Q: What are the starting sequences, and how does the binder sit?

A: The target is a phage tail assembly protein from the Rhizobium/Agrobacterium group: MPDIDFSDYEPLADGASSADHAGDAAGPRIEALEPTAGERSYVLLAPRRVDGEPLRRITLRALTQQDLDDVANGEIASRRLLLCRLAGLHPDIIRSLIWPDSEAIHQMFIDMLPDFLKD

The binder is an antibody Fv, with heavy (HC) and light (LC) chains numbered sequentially: VH: EVQLQQSGAELVRPGALVKLSCKASGFDIRYFAIHWVKQRPEQGLEWIGRIFPKLDSTIYDPKFQGKASITADTSSNTAYLQLSSLTSEDTAVYYCARAVLQDDAYSFDYWGQGTSVTVSS VL: DIQMTQSPASLSVSVGETVTITCRASENIDDDLAWYQQKQGKSPQLLVYAASNLADGVPSRFSGSGSGTQYSLKINSLQSEDFGNYYCQHEDWFGRITFGGGTKLEIK

Computed backbone of the complex, before any changes:
């Protein structure tokens, strides 16, 4: 039963298109009403300082349909790159974490992945 | 220095329940994924599941859903595998192993010595 | 689900020979593959991680290679202590582990 026609509902795909909507003149303006929905965060045992600002917590946003499409089409070619995209962090920041913090972040990321991605 | 010491051999009856232990020394299991692996006599390795204690996160192979329960007690630095409703198919050696992430790939760098479970009628 | 097909299932060779064991994945696994040796009555031991990196203490006669869906473990100048079982292992993006079916290496 297609009692809910998802063709009327566009997914929240802005994570892949950049929040810099300088190019957004071509499409609808879309924003999340509940921007923290589905996100998970982890408080670092060993905080970092990134470009002068403290980084004490790493937050992974929820996956969007665009993220899934980018994995499927090869735009995101590794688990580490998808993790960094959800975190909004440069890979060098992830590589700077002490081992327990890095392990916790990767395991939290694994817990967020939907089962259908393995197919 | 790093060691995983597993509990002793078990001889149990069908339908029973058994709880195996894996005590870690030389590291804090809170920050490592601890995996359990089954090996039936003269057969290969079969993954059961794993726990990451810091997040209280478990993942199981679908074949072991409802059969296996993996827990950890971080105060005793010990992981556990509980097997329920035992049958002869559960007769095996059970290993615990520590996972590490290197070059975006996991491997098991340390293994326990294994616990033999024999289910006999 | 990713399938790992390991071959050969068994192999009988003489000391000094070169052995190659292969592991084929049903889809690209991006070098997320490890090799283990299990001697009779013992726990598995890590030989190779991330397809090609030797674990500490592993003799240099062992090497791992491959990419994509096909990977190999090579043992040059086989020694008598190398007999036993060999397994490949993959971890998917979900943290699930798949082992190859194993290769029994017997020394003539």
């Amino acid at each position: 039963m297609p009692d809910i026609d998802f063709s009327d509902y566009e997914p929240l795909a802005d994570g892949a298109s950049s929040a810099d909507h300088a190019g957004d003149a071509a499409g609808p303006r879309i924003e999340a009403l509940e921007p923290t929905a589905g996100e998970r965060s982890y408080v670092l045992l060993a905080p970092r300082r990134v470009d002068g600002e403290p980084l004490r917590r790493i937050t992974l946003r929820a996956l969007t349909q665009q993220d899934l499409d980018d994995v499927a089409n090869g735009e995101i070619a590794s688990r580490r790159l998808l993790l960094c995209r959800l975190a909004g962090l440069h890979p060098d920041i992830i590589r700077s974490l002490i081992w327990p913090d890095s392990e916790a972040i990767h395991q939290m990321f694994i817990d967020m992945l939907p089962d259908f991605l393995k197919d | 220095e790093v060691q995983l010491q597993q509990s002793g051999a078990e001889l149990v009856r069908p339908g029973a329940l058994v709880k195996l232990s894996c005590k870690a020394s030389g590291f804090d299991i809170r920050y490592f994924a601890i995996h359990w692996v089954k090996q039936r006599p003269e057969q290969g390795l079969e993954w059961i599941g794993r726990i990451f204690p810091k997040l209280d996160s478990t993942i199981y192979d679908p074949k072991f859903q409802g059969k296996a329960s993996i827990t950890a007690d971080t105060s005793s630095n010990t992981a556990y595998l509980q097997l329920s409703s035992l049958t002869s198919e559960d007769t095996a050696v059970y290993y615990c192993a520590r996972a590490v992430l290197q070059d975006d790939a996991y491997s098991f760098d340390y293994w326990g010595q294994g616990t033999s479970v024999t289910v006999s009628s | 689900d990713i399938q790992m097909t390991q071959s050969p299932a068994s192999l009988s060779v003489s000391v000094g020979e070169t052995v190659t064991i292969t592991c084929r994945a049903s889809e690209n696994i991006d070098d997320d593959l490890a090799w283990y040796q299990q001697k009779q009555g013992k726990s598995p031991q890590l030989l190779v991680y991330a397809a090609s990196n030797l674990a500490d203490g592993v003799p240099s006669r062992f090497s791992g290679s491959g990419s994509g869906t096909q990977y190999s473990l090579k043992i040059n100048s086989l020694q008598s202590e190398d007999f036993g079982n060999y397994y490949c292992q993959h971890e998917d993006w979900f943290g699930r582990i798949t082992f190859g079916g194993g290769t029994k290496l017997e020394i003539k």

All structures and changes in binding here are computed, not measured. Binder residues carry HC or LC; unprefixed residues are the target's. The HC loops cover the helical stretch from Trp99 to Asp111, while the LC loops surround Arg79 and reach the tail around Leu117.

Q: In the first round, would you expect HC Y106M/LC G95R to destabilise the complex?

A: Yes, it is predicted to be greatly destabilised. HC Tyr106 hydrogen-bonds to Glu103 and Gln107, and LC Gly95 grazes Ile110. Methionine lacks the hydroxyl and arginine adds bulk, so either could be responsible. The variant has no reliable pose.

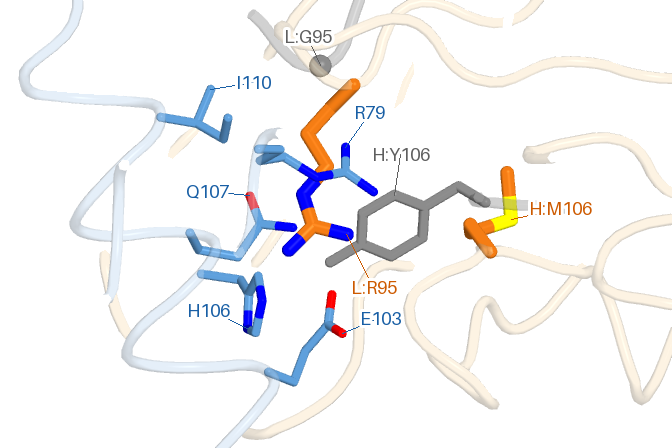
HC Y106M/LC G95R near target Glu103, Gln107 and Ile110, with old side chains gray, new ones orange and target residues blue. Dashes in these pictures mark polar contacts in a single prediction; the discussion ignores those that don't recur across predictions.

Q: What's the binding outcome of LC D32Y/F94S?

A: A predicted improvement. LC Tyr32 gives up the aspartate's salt bridge to Arg79, instead lying against that residue and hydrogen-bonding to its backbone. LC Ser94 trades phenylalanine's contacts with Leu113, Leu117 and Lys118 for a hydrogen bond to the Pro114 backbone. HC Asp104 also gains a salt bridge to Arg80. Both edits enter the working design.

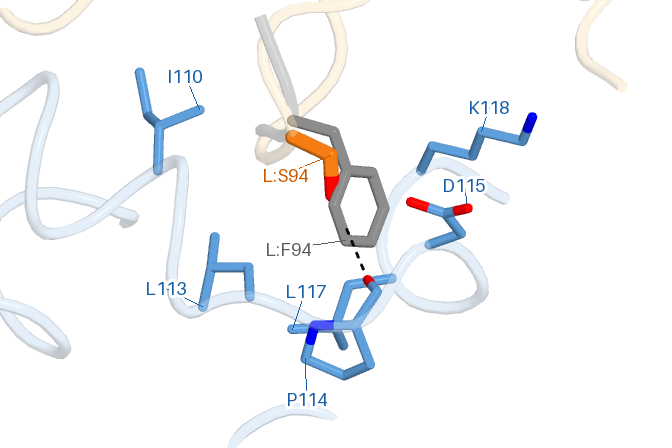
LC F94S beside target Leu113, Pro114, Leu117 and Lys118.

Q: HC I59M/LC E91D would impair recognition of the target. True?

A: Not true; predicted recognition improves. The shorter LC Asp91 keeps the salt bridge to Arg79, while HC position 59 loses its faint contact with Ile110. HC Tyr106 settles against Arg79, though the Arg80 bridge goes. These mixed changes don't clearly explain the gain. Both edits are kept.

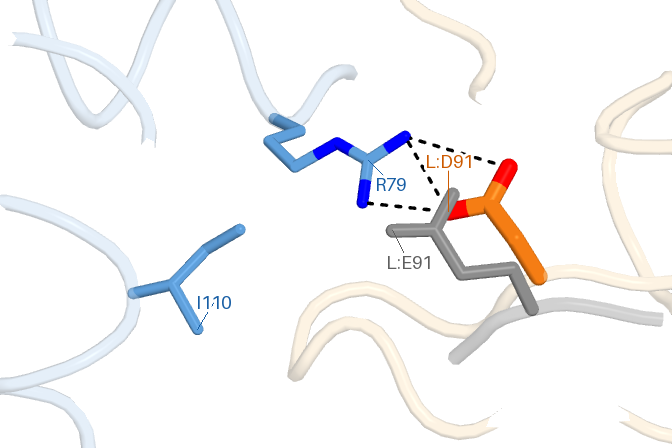
LC E91D near target Arg79 and Ile110.

Q: Does HC S57K/LC R96G disrupt association?

A: Yes, severely in the prediction. HC Lys57 replaces serine's hydrogen bond to Asp111 with a salt bridge, but brings its positive charge near Arg40. LC Gly96 loses a light touch on Lys118. Repulsion or a floppier loop could outweigh the new bridge.

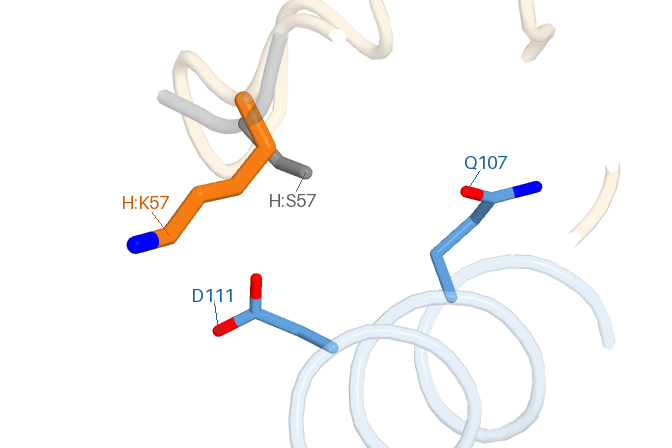
HC S57K beside target Gln107 and Asp111.

Q: Is the HC F52Y/L55V variant expected to bind less well than the working design?

A: Yes, much weaker binding is predicted. HC Tyr52 retains phenylalanine's contacts with Glu103, Ala104 and Gln107, but HC Val55 loses leucine's hold on Gln107 and Met108. Valine may be too short, though the added hydroxyl could also hurt.

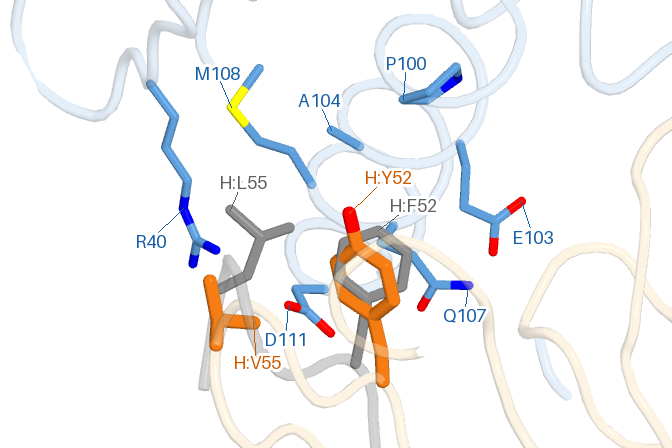
HC F52Y/L55V near target Glu103, Ala104, Gln107 and Met108.

Q: Would you expect HC R50V/LC W93R to destabilise the complex?

A: Yes, a large loss of stability is likely, and no dependable pose emerges. The edits remove HC Arg50's salt bridge to Asp111 and the LC Trp93 ring nestled among Val71, Ser78, Arg79 and Leu82. An arginine there may also repel Arg79.

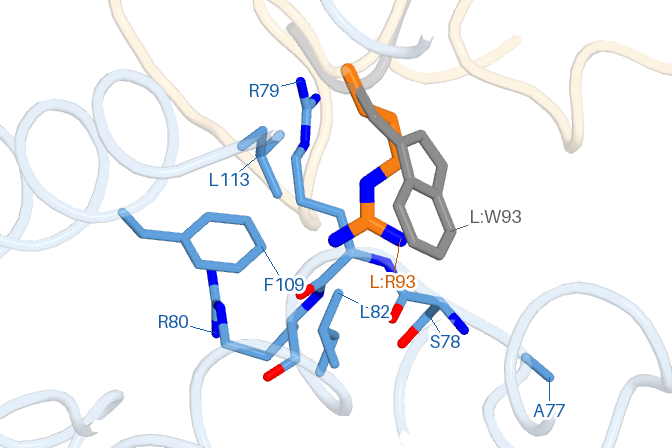
LC W93R laid onto the earlier design's pose, near target Ser78, Arg79 and Leu82.

Q: What does HC F32M/R50Y do to binding?

A: It brings a large predicted reduction. HC Phe32 rests against Trp99 and Glu103, and a neutral tyrosine cannot reproduce HC Arg50's charge pairing with Asp111. The variant cannot be placed with confidence, so its contacts are unknown.

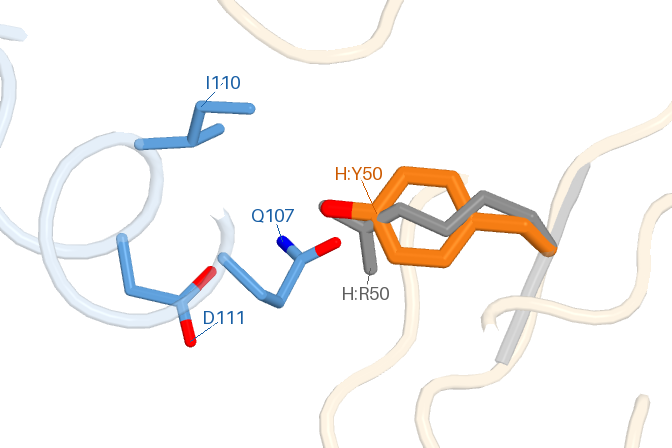
HC R50Y laid onto the earlier design's pose, near target Gln107, Ile110 and Asp111.

Q: HC Y31T/D109S would impair recognition. True?

A: True, according to the prediction. HC Tyr31 spans Leu45 and Pro100, whereas threonine reaches only Pro100. HC Ser109 loses the aspartate's marginal contact with Trp99. Reduced nonpolar coverage is a plausible cause, but neither edit is isolated.

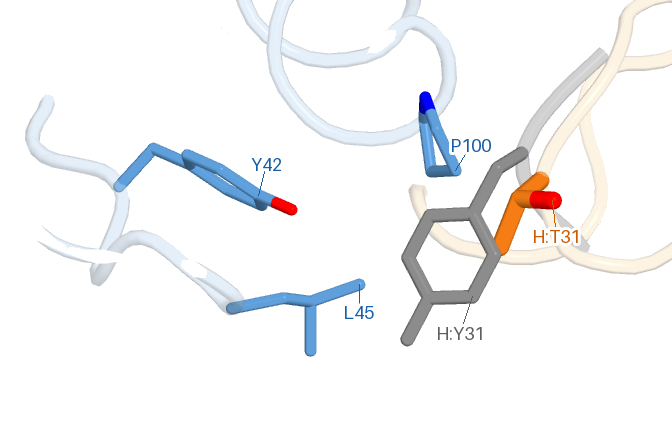
HC Y31T near target Tyr42, Leu45 and Pro100.

Q: Does LC W93N disrupt association?

A: Yes, predicted association suffers badly, with no trustworthy pose left. This lone edit isolates LC Trp93. Small, polar asparagine presumably cannot fill the space the broad ring occupies between Val71, Arg79 and Leu82.

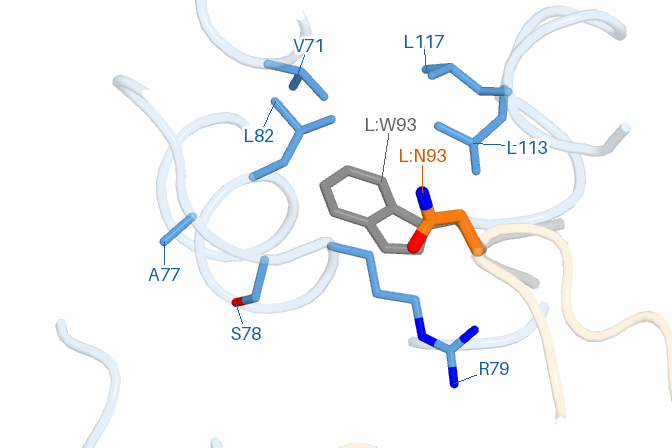
LC W93N among target Val71, Ser78, Arg79 and Leu82.

Q: Is the LC D92G variant expected to bind less well than the working design?

A: No, much better binding is predicted. LC position 92 hydrogen-bonds to Arg79 through its backbone, which glycine still does. HC Asp104 exchanges a salt bridge with Arg79 for one with Arg80 and bonds to Ser78, while LC Ile2 pairs backbones with Asp119. Removing a side chain and its negative charge may let the target's acidic end draw closer. The edit joins the working design.

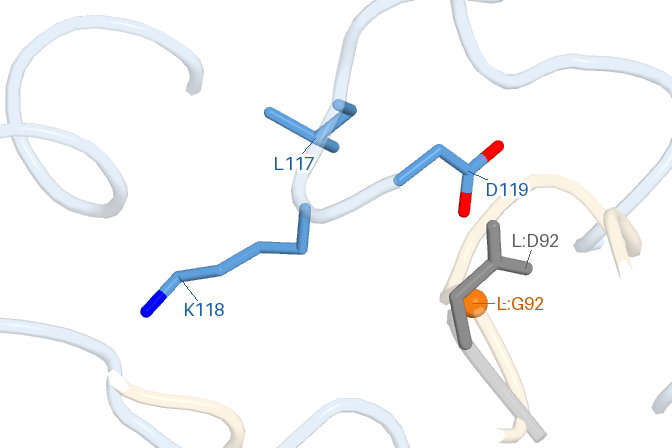
LC D92G near target Leu117, Lys118 and Asp119.

Q: Would you expect LC Y32D/R96K to destabilise the complex?

A: Yes, it is likely destabilised. Restoring LC Asp32 recovers the Arg79 salt bridge but forfeits tyrosine's backbone bond there and its packing against Met1 and Arg79. LC Lys96 only brushes Asp119, where arginine sits snugly. Together with round two, this suggests the ring is worth more than the charge.

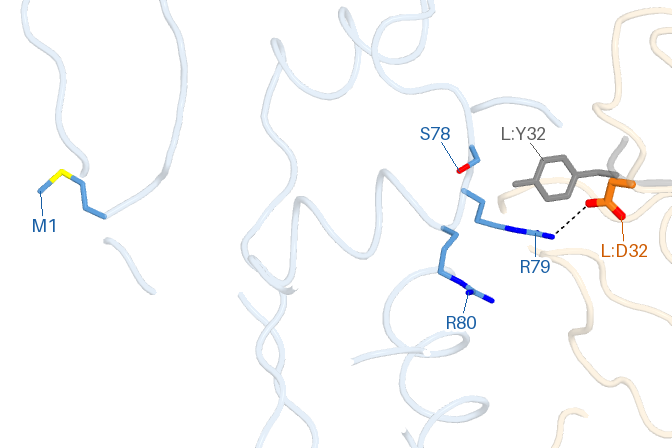
LC Y32D near target Met1 and Arg79.

Q: What's the outcome of HC L101D/LC S94A?

A: A large reduction in predicted binding. LC Ser94 by now hydrogen-bonds to Asp119 and the Asp115 backbone, and alanine loses these bonds. HC Asp101 keeps leucine's contacts and adds a hydrogen bond to His106, but puts a negative charge near Glu103. Either change could be costly.

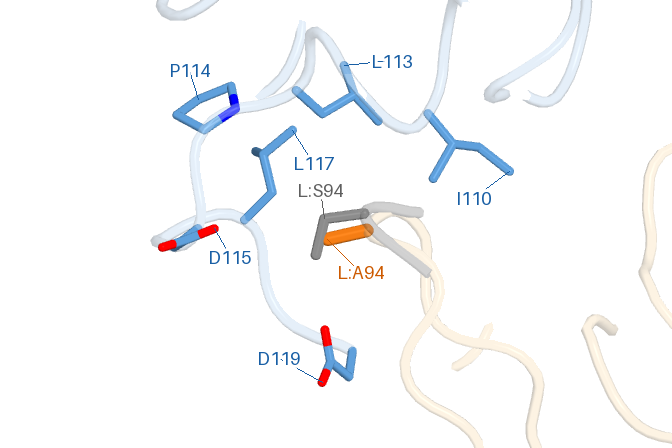
LC S94A near target Pro114, Asp115 and Asp119.

Q: HC S57I would impair recognition. True?

A: Not true; predicted recognition stays about steady. HC Ile57 swaps serine's hydrogen bond to Asp111 for packing against Gln107 and Asp111. HC Arg50 loses its Asp111 bridge but bonds to Gln107, so these contacts appear exchangeable. The working design keeps serine.

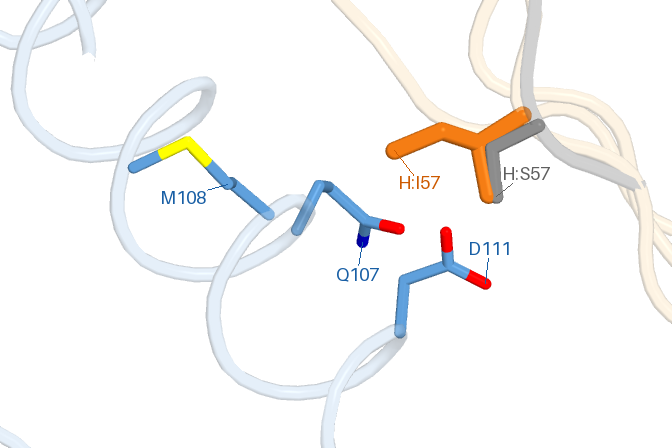
HC S57I beside target Gln107 and Asp111.

Q: Does HC Y106M/LC Y32W disrupt association?

A: Yes, it is predicted to weaken. HC Tyr106 lies against Arg79 and Ile110, while methionine just skims Arg79. LC Trp32 still covers Arg79 but loses the backbone bond and Met1. HC Asp104 also lets go of Ser78's hydrogen bond and the Arg80 bridge. Either tyrosine could matter.

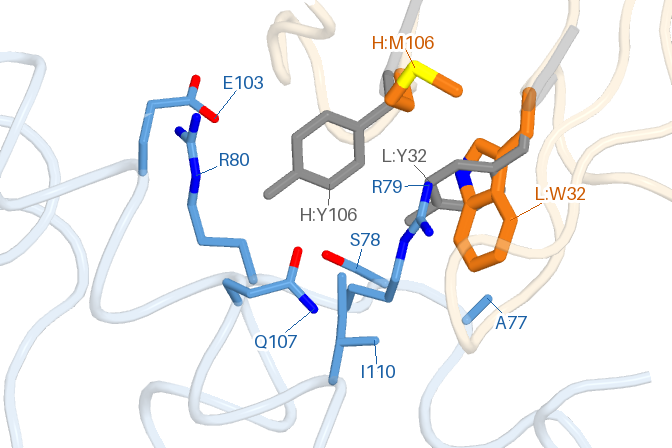
LC Y32W/HC Y106M around target Arg79, Arg80 and Ile110.

Q: Is the HC F32S variant expected to bind less well?

A: No, comparable binding is predicted, although serine loses the ring's contacts with Trp99 and Glu103. That packing seems dispensable, which points toward HC R50Y as the trouble in round seven. The edit is not kept.

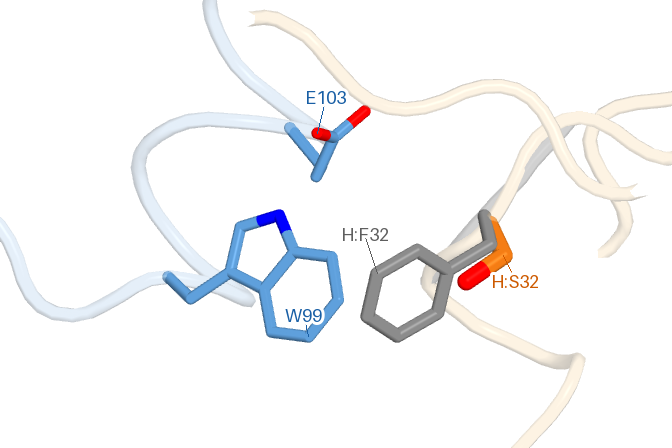
HC F32S near target Trp99 and Glu103.

Q: Would you expect LC Y32Q/W93M to destabilise the complex?

A: Yes, greatly, as modelled. LC Gln32 scarcely reaches Arg79. LC Met93 holds Val71 and Arg79 but loses tryptophan's contacts with Ala77, Ser78 and the tail from Leu117 to Asp119. Flexible chains seem poor substitutes for these rings.

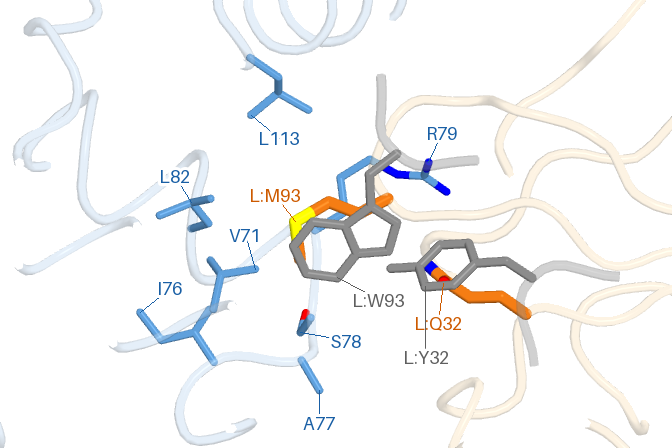
LC Y32Q/W93M near target Val71, Ala77, Ser78 and Arg79.

Q: Which design comes out best?

A: The one from round ten, carrying HC I59M and LC D32Y/E91D/D92G/F94S. It has a confidently modelled interface and is predicted to bind far better than the start: VH: EVQLQQSGAELVRPGALVKLSCKASGFDIRYFAIHWVKQRPEQGLEWIGRIFPKLDSTMYDPKFQGKASITADTSSNTAYLQLSSLTSEDTAVYYCARAVLQDDAYSFDYWGQGTSVTVSS VL: DIQMTQSPASLSVSVGETVTITCRASENIDDYLAWYQQKQGKSPQLLVYAASNLADGVPSRFSGSGSGTQYSLKINSLQSEDFGNYYCQHDGWSGRITFGGGTKLEIK

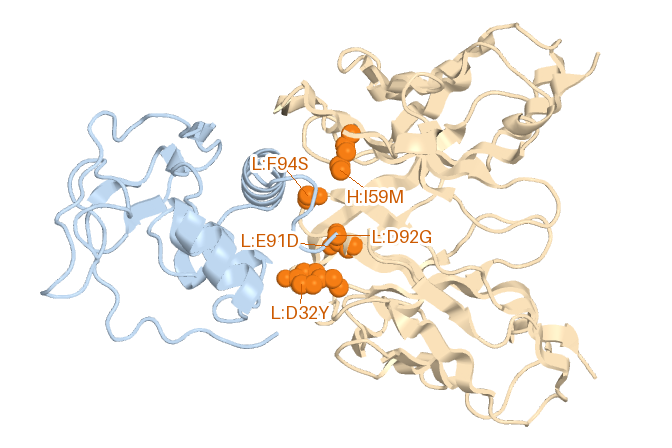
The final complex, target pale blue and binder pale orange, with side chains that differ from the start as orange spheres.

Q: What does this target want from a binder?

A: The predictions favor enclosing Arg79 with the rings of LC Trp93, LC Tyr32 and HC Tyr106, with LC Asp91 supplying the opposite charge and HC Asp104 engaging Arg80. Near the tail, they favor glycine at LC 92 and a small hydrogen-bonding serine at LC 94. Along the helix, they lean toward keeping HC Tyr31, Phe52, Leu55 and Leu101 for packing and HC Arg50 near Asp111, while HC 32 tolerates serine and HC 57 isoleucine.

The clearest things to avoid are shrinking LC Trp93 and restoring aspartate at LC 92. On evidence from paired edits, the predictions also discourage lysine at HC 57, aspartate at HC 101, and trading a well-seated ring for a salt bridge.